# Mutations in a minibinder against an archaeal GYD domain-containing protein

The target is a GYD domain-containing protein from Archaea.

Target sequence: MLFVSTIRAMPGKFDETVRMLKHSKIPDGVEIKEFLGLFGKPDAVVVFDARSESLAAEFVSQFGSVAEVSTALAIPVKELKWTR

Starting binder sequence: NPDLARVLDAEQRVMAYLRWLPPRFVGPLKRYVARSIRELRRFLRELRRRGDAGSPATQEAIREARRVIRKFETILRMLRGGMSMDEVYRRVQ

A model of the two together, with the target as the first chain:
Amino acid sequence: MLFVSTIRAMPGKFDETVRMLKHSKIPDGVEIKEFLGLFGKPDAVVVFDARSESLAAEFVSQFGSVAEVSTALAIPVKELKWTR
Amino acid sequence: NPDLARVLDAEQRVMAYLRWLPPRFVGPLKRYVARSIRELRRFLRELRRRGDAGSPATQEAIREARRVIRKFETILRMLRGGMSMDEVYRRVQ
């Protein structure tokens, strides 16, 4: 299953958030596809595969004490069907 | 004080970027600092217009916004002048 998470450090937590991003723990069954810091909002984006929604939650929950995290199930746009 | 927290958060972010960005990102950083100055100036004008502008909390946020704007202007001048991010960080912390 493919997921996209956005991470926005809480006010005053940016340095802590950066440390956690750099040293994030990746559970077995999670594979990082892209992990990007942004100049703007949000502060980071991670694209990852997880074998289950519970593994995805385990991975992203580590950021919850320092950042606001939003996670969505994703599909590649190329795989969307159209009539062309 | 959420106004003060917003100003200090903006400062923390720029200081963090100076510490950990590789040199090839100096261009994006200069653009980010310039944008941050414009946003802080807009916020400073908003603070001055509020009904509670005279309150101690709002006055503290105004003082810090002015300080941070001046700091960012100095950072931007140094970066545009070719000073390294590491040296800029050391000079302005």

Every structure and binding outcome here is a prediction from a model of the interface, not a measurement.

## Trial 1: Q12F and R13V

What happens when two polar neighbors in the starting binder's first helix turn hydrophobic, through Q12F and R13V?

Result: The variant is predicted to bind far more weakly, so the starting design remains the reference, the best design so far. There, binder Q12 hydrogen-bonds to the backbone of target G12 and F14, while binder R13 lies against target F14 and forms a salt bridge with target D43. Neither new side chain can make those polar bonds, and the variant cannot be placed reliably on the target.

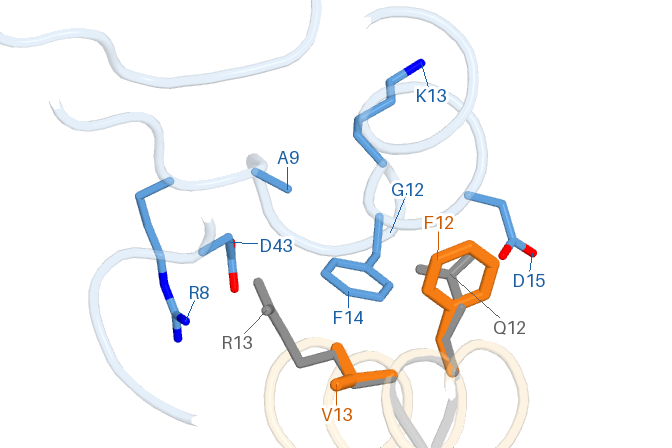
Q12F and R13V laid onto the reference's pose, with old side chains gray, new ones orange and target residues, including G12, F14 and D43, blue. Each close-up shows one of several predicted models, with close polar atoms joined by dashes; some don't hold up in repeat predictions, and the text doesn't count them.

## Trial 2: R13Y

How does the binder fare with an aromatic ring in place of that arginine, R13Y?

Result: Predicted affinity decreases, and the reference stays. Tyrosine could in principle rest against target F14 as arginine does, but it has no positive charge to pair with target D43. The missing salt bridge is a plausible cause, though the variant's position on the target is uncertain.

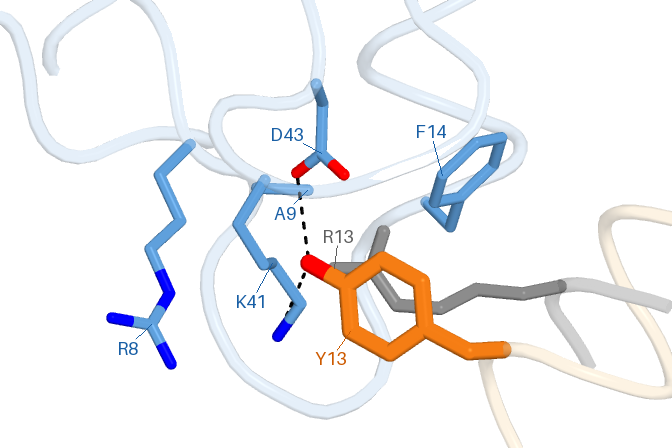
R13Y with target R8, F14 and D43.

## Trial 3: Q12L and Y32F

What follows from removing polar groups in helices 1 and 2, with Q12L and Y32F?

Result: The prediction is about level with the reference, and neither mutation is kept. Binder L12 trades glutamine's backbone hydrogen bonds for nonpolar contact with target G12 and F14. Binder F32 meets target F39 as the tyrosine did, while binder F25 loses touch with it. The hydrogen bonds from position 12 appear replaceable, perhaps because leucine's packing compensates.

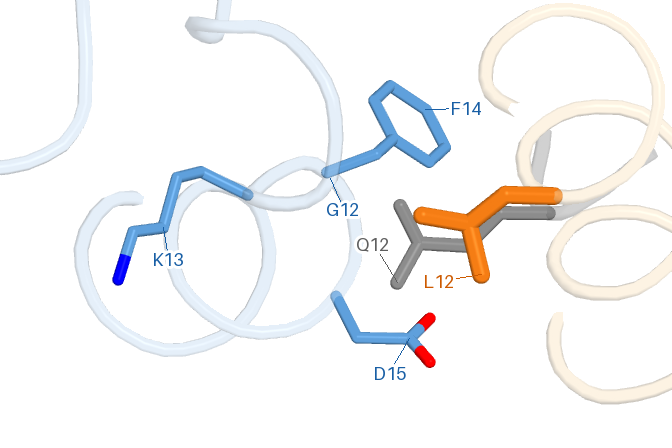
Q12L beside target G12, K13, F14 and D15.

## Trial 4: R13Q and Y17R

What if the arginine moves one turn along helix 1, through R13Q and Y17R?

Result: This pair comes out far behind in the prediction and is dropped. In the reference, binder Y17 touches target F14 and F39 and hydrogen-bonds to the backbone of target L38. The variant has no dependable modeled pose. It puts a charge where a ring met two aromatic residues and removes the charge facing target D43, and either change could be costly.

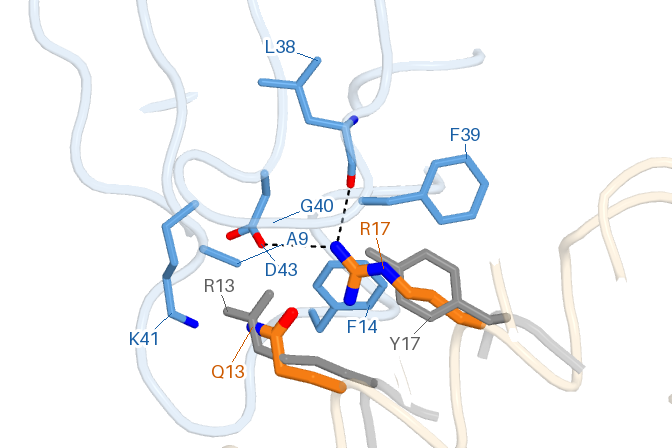
R13Q and Y17R with target F14, L38, F39 and D43.

## Trial 5: D9T and R13A

How do D9T and R13A, which remove two opposite charges from helix 1, affect the design?

Result: By the model, it is much less likely to bind, and the reference is unchanged. Binder D9 normally rests against target P11 and hydrogen-bonds to the backbone of target G12. Threonine may not reproduce that geometry, and alanine is too small to replace any contact of binder R13. No reliable complex emerges to show which matters more.

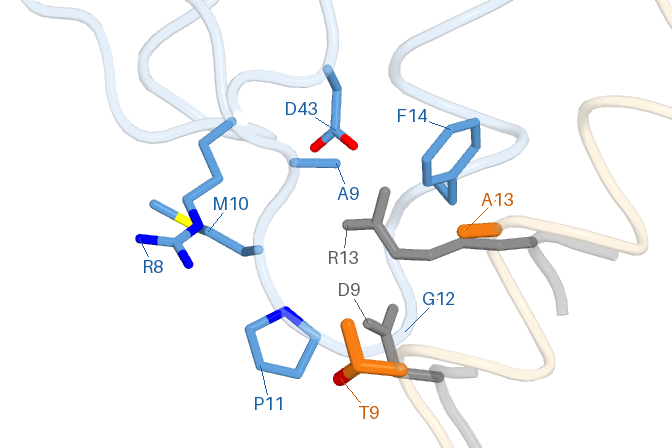
D9T and R13A with target P11, G12, F14 and D43.

## Trial 6: G51P

What does stiffening a binder loop with G51P do?

Result: Predicted affinity is essentially unchanged, so glycine stays. Neither residue makes a lasting contact with the target. Elsewhere, binder Q12 loses its hydrogen bond to the backbone of target F14, another hint that this bond is dispensable.

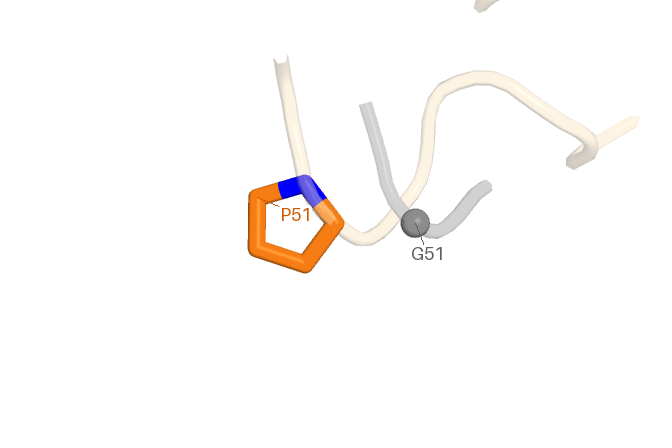
G51P, with no target residue near enough to be drawn.

## Trial 7: R13L

What is the effect of a branched, nonpolar side chain in helix 1, R13L?

Result: The variant is expected to be a far weaker binder and is set aside. Leucine might mimic the nonpolar stem of arginine beside target F14, but it offers nothing to target D43, and the model finds no convincing placement. Hydrophobicity alone seems insufficient here.

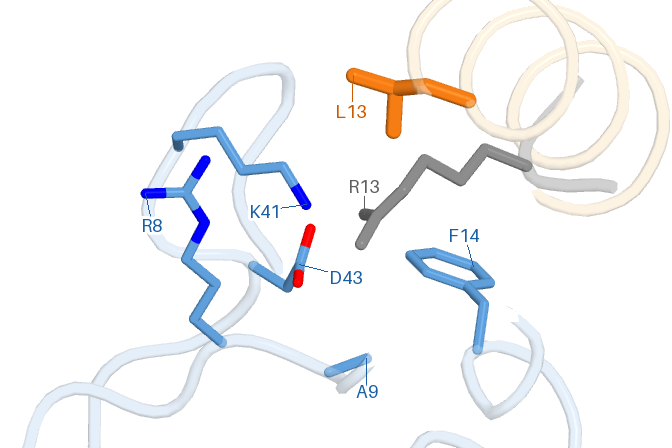
R13L near target R8, F14 and D43.

## Trial 8: K30I

How does the binder respond when K30I removes a charge from helix 2?

Result: It is predicted to bind about as tightly as before, and the reference stands. Neither lysine nor isoleucine steadily engages the target. Binder W20 gains a hydrogen bond to target D15, with no evident benefit.

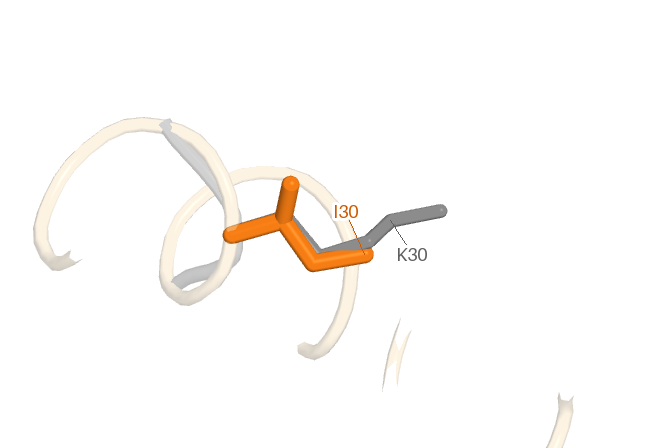
K30I, with no target residue within drawing range.

## Trial 9: W20E

What happens when W20E replaces a bulky aromatic residue in helix 1 with an acidic one?

Result: The variant is predicted to bind more tightly and becomes the reference. Binder W20 leaned on target F14 and V18, whereas E20 has no consistent partner in this model. The hydrogen bond from binder Q12 to the backbone of target F14 also disappears. These contact changes do not explain the gain.

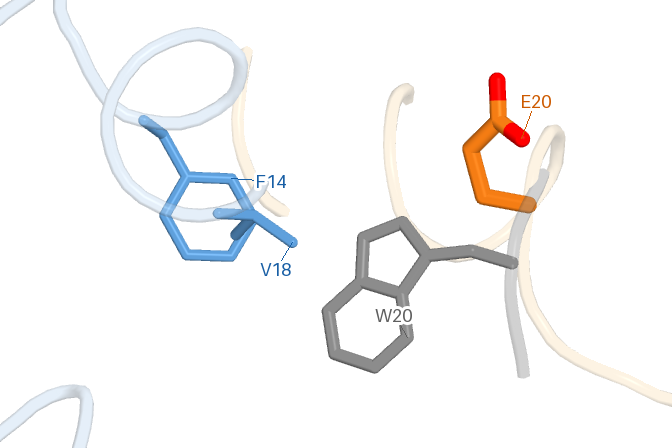
W20E beside target F14 and V18.

## Trial 10: R13S

With E20 in place, what does the small, polar substitution R13S do?

Result: Predicted affinity decreases sharply, so arginine is retained. In the current reference, binder R13 hydrogen-bonds to the backbone of target A9 as well as meeting target F14 and D43. Serine can form hydrogen bonds too, but it is uncharged and probably too short to reach these partners. The variant's binding pose is unresolved.

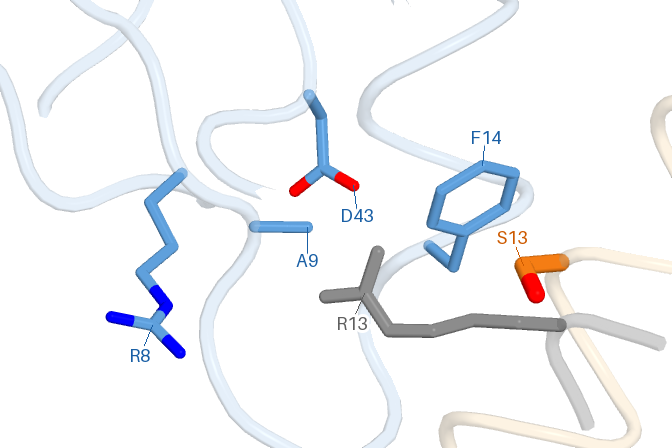
R13S with target R8, A9, F14 and D43.

## Trial 11: L21V

How does L21V, a shorter side chain in the loop after helix 1, compare?

Result: It comes out behind in the prediction and is not carried forward. Valine still touches target F39, and binder Q12 even gains hydrogen bonds to target D15 and the backbone of target F14. The contacts therefore give no clear explanation, although leucine's longer reach may cover the ring of target F39 better.

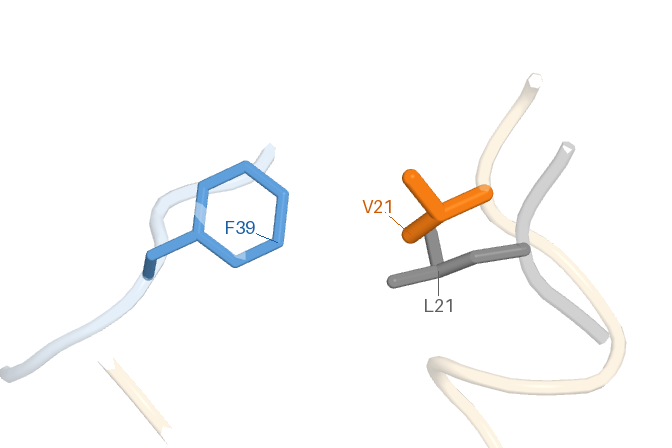
L21V next to target F39.

## Trial 12: A5L and A16V

What comes of enlarging two alanines in helix 1, with A5L and A16V?

Result: Predicted affinity increases greatly, and both mutations join W20E in the new reference. Binder A5 only grazed target P11, while L5 sits against its ring. Binder A16 reached only target F14, while V16 also meets target D15 and V18. Both larger side chains plausibly fill space at the interface, but this trial cannot divide the credit.

Other contacts shift as well. Binder Q12 regains its bond to the backbone of target F14 and touches target D15, binder R13 loses its bond to target A9, and binder R19 approaches the like-charged R19 of the target.

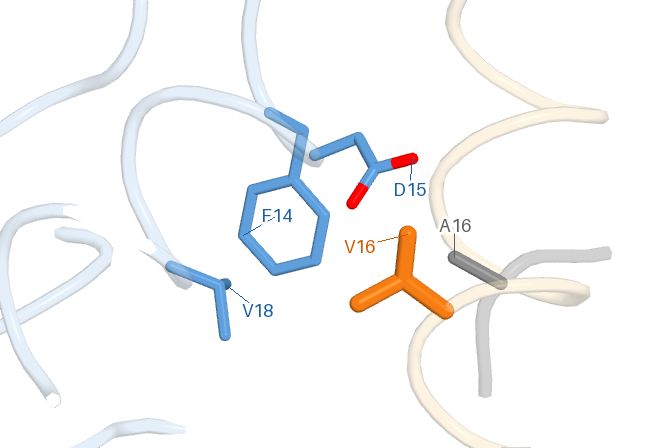
A16V with target F14, D15 and V18.

## Trial 13: F25Y

What difference does an added hydroxyl make in the binder loop, through F25Y?

Result: The two designs are roughly tied in the prediction, so F25 stays. Either ring rests against target F39, and the hydroxyl finds no new partner on the target. The shared aromatic surface presumably accounts for the similarity.

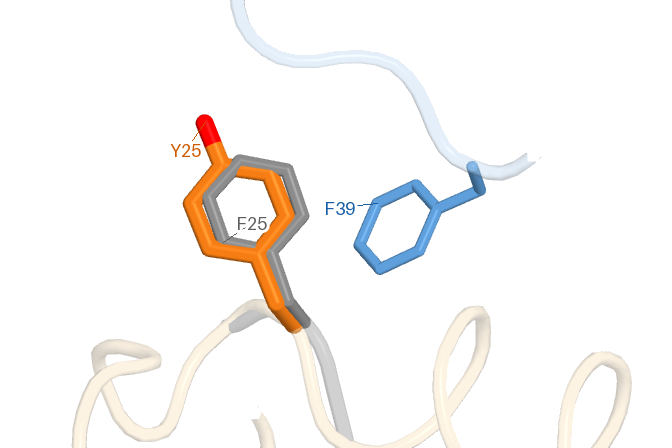
F25Y beside target F39.

## Trial 14: R13P

How does the reference respond to a proline in helix 1, R13P?

Result: The variant is much less likely to bind, by the model, and is discarded. Proline keeps contact with target F14 but loses the salt bridge to target D43. Binder D9 and Q12 both lose their hydrogen bonds to target G12, and D9 leaves target P11 and pairs with target K41. Proline lacks the backbone NH that a helix uses, so local distortion may add to the loss of charge.

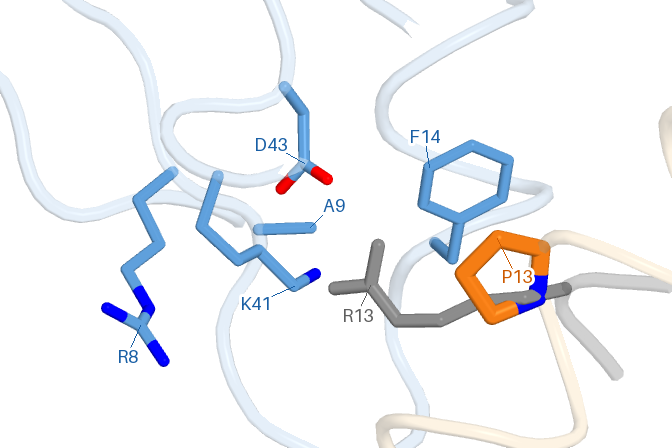
R13P with target F14, K41 and D43.

## Trial 15: D9N

What if D9N exchanges an acid in helix 1 for an amide of similar shape?

Result: The design is expected to be a weaker binder, and D9 remains. Asparagine preserves both the contact with target P11 and the hydrogen bond to the backbone of target G12, so no lost contact accounts for the decline. One possibility is that a charged carboxylate accepts that hydrogen bond more strongly than a neutral amide.

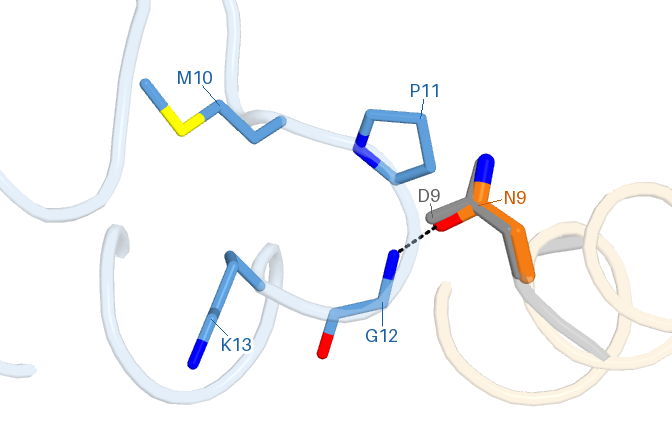
D9N beside target M10, P11, G12 and K13.

## Trial 16: Y17F

What happens when Y17F removes a hydroxyl from helix 1?

Result: The variant comes out ahead in the prediction and becomes the reference. Binder F17 keeps the ring's contacts with target F14 and F39 but gives up the hydrogen bond to the backbone of target L38. Burying a hydroxyl means stripping away its water, and in this nonpolar setting the bond may not have repaid that cost.

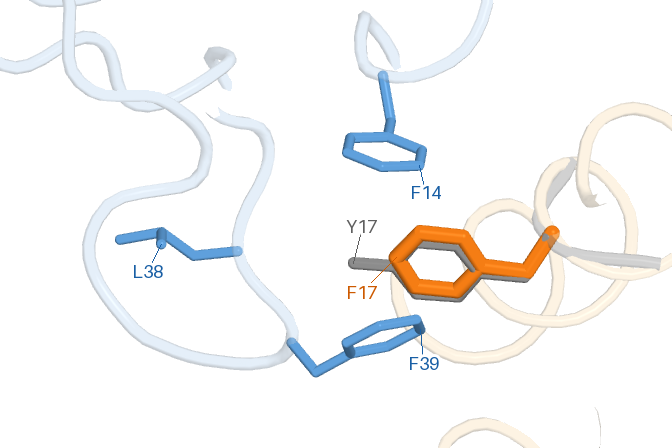
Y17F with target F14, L38 and F39.

## Trial 17: V16A and Y89L

How does the design fare with V16A in helix 1 and Y89L in helix 4?

Result: It is predicted to bind far more weakly, and neither mutation is adopted. Alanine retains contact with target F14 but no longer reaches target D15 or V18, although binder Q12 adds contacts with target F14 and D15. Binder position 89 has no steady target partner in either form. Lost packing at position 16 is the likelier cause, but an effect of Y89L on the binder's fold cannot be excluded.

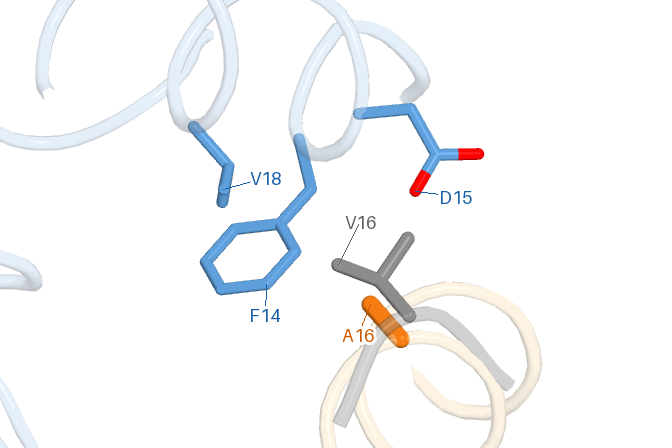
V16A with target F14, D15 and V18.

## Trial 18: F17L and V26I

What follows from combining F17L in helix 1 with V26I in helix 2?

Result: Predicted affinity holds about steady, and the reference keeps F17 and V26. Binder L17 touches target F14 but falls short of target F39, while position 26 makes no regular target contact before or after. Binder R13 regains its hydrogen bond to the backbone of target A9. At least in this pairing, a nonpolar side chain without a ring seems adequate at position 17.

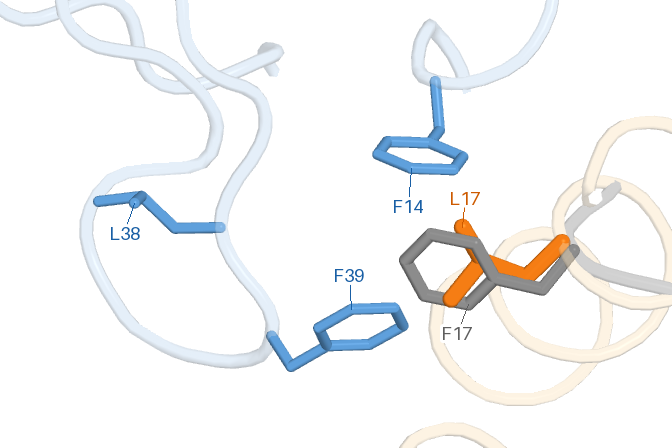
F17L with target F14, L38 and F39.

## Trial 19: V16K

What does a long, positively charged side chain do in helix 1, through V16K?

Result: The variant falls far behind in the prediction, so valine stays. Binder V16 nestles against target F14, D15 and V18, whereas the lysine variant has no trustworthy pose. Although target D15 offers an opposite charge, lysine is probably too long and polar for a site bordered by two hydrophobic residues.

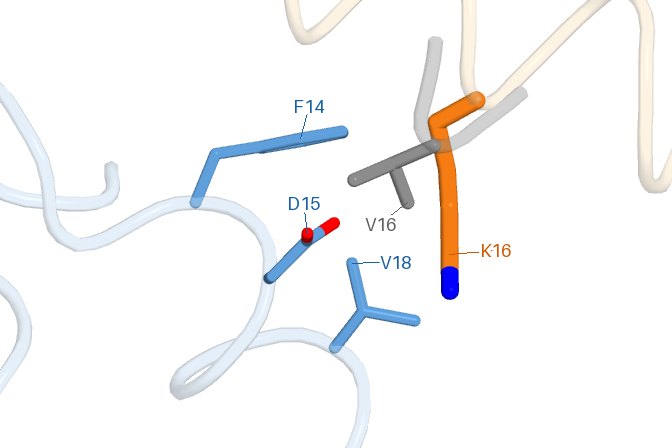
V16K near target F14, D15 and V18.

## What does this target want from a binder?

The best design overall carries A5L, A16V, Y17F and W20E. It is predicted to bind far more tightly than the starting design, and its interface is modeled with confidence.

Final binder sequence: NPDLLRVLDAEQRVMVFLRELPPRFVGPLKRYVARSIRELRRFLRELRRRGDAGSPATQEAIREARRVIRKFETILRMLRGGMSMDEVYRRVQ

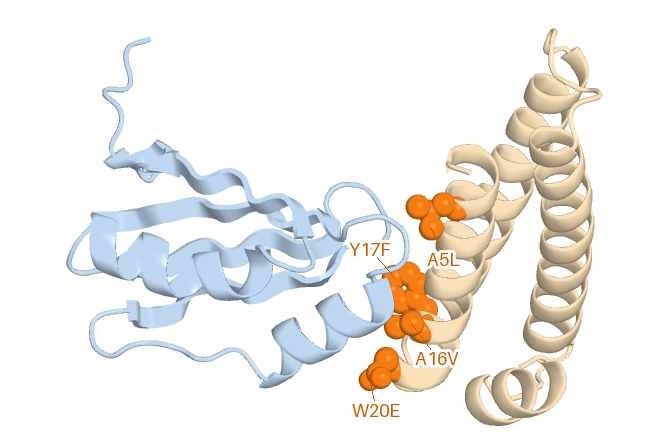
The whole final complex, with the target pale blue, the binder pale orange and the side chains that differ from the start as orange spheres.

The predictions favor a helix that covers target F14 and is anchored by two charged residues. Binder R13 lies against that ring and pairs with target D43, despite the like charge of target R8 nearby. Every variant that replaces it comes out behind, usually far behind. Binder D9 bonds to the backbone of target G12 and is preferred even over asparagine. Binder Q12 also bonds to the target backbone but appears less demanding, since leucine is tolerated alongside Y32F.

Around these anchors, the predictions favor nonpolar side chains of suitable size. Binder L5, against target P11, and binder V16, against target F14, D15 and V18, are strongly favored as a pair. At binder position 17, phenylalanine is preferred to tyrosine, and leucine does about as well as phenylalanine when accompanied by V26I. Target F39 is also covered by binder L21, P28 and Y32, and binder R35 hydrogen-bonds to its backbone.

At binder position 20, glutamate is favored over tryptophan. In the final model, E20 touches target V18 and forms a salt bridge with target K22, while binder R19 pairs with target D15. These pairings suit the target's charges, but they are not seen when W20E first enters, so they are not an established reason for its gain.

The predictions argue against replacing binder R13, neutralizing D9, shortening L21 or putting lysine at position 16, and probably against alanine there too. The mutations tried at binder positions 30 and 51, which make no lasting contact with the target, leave predicted affinity about where it was.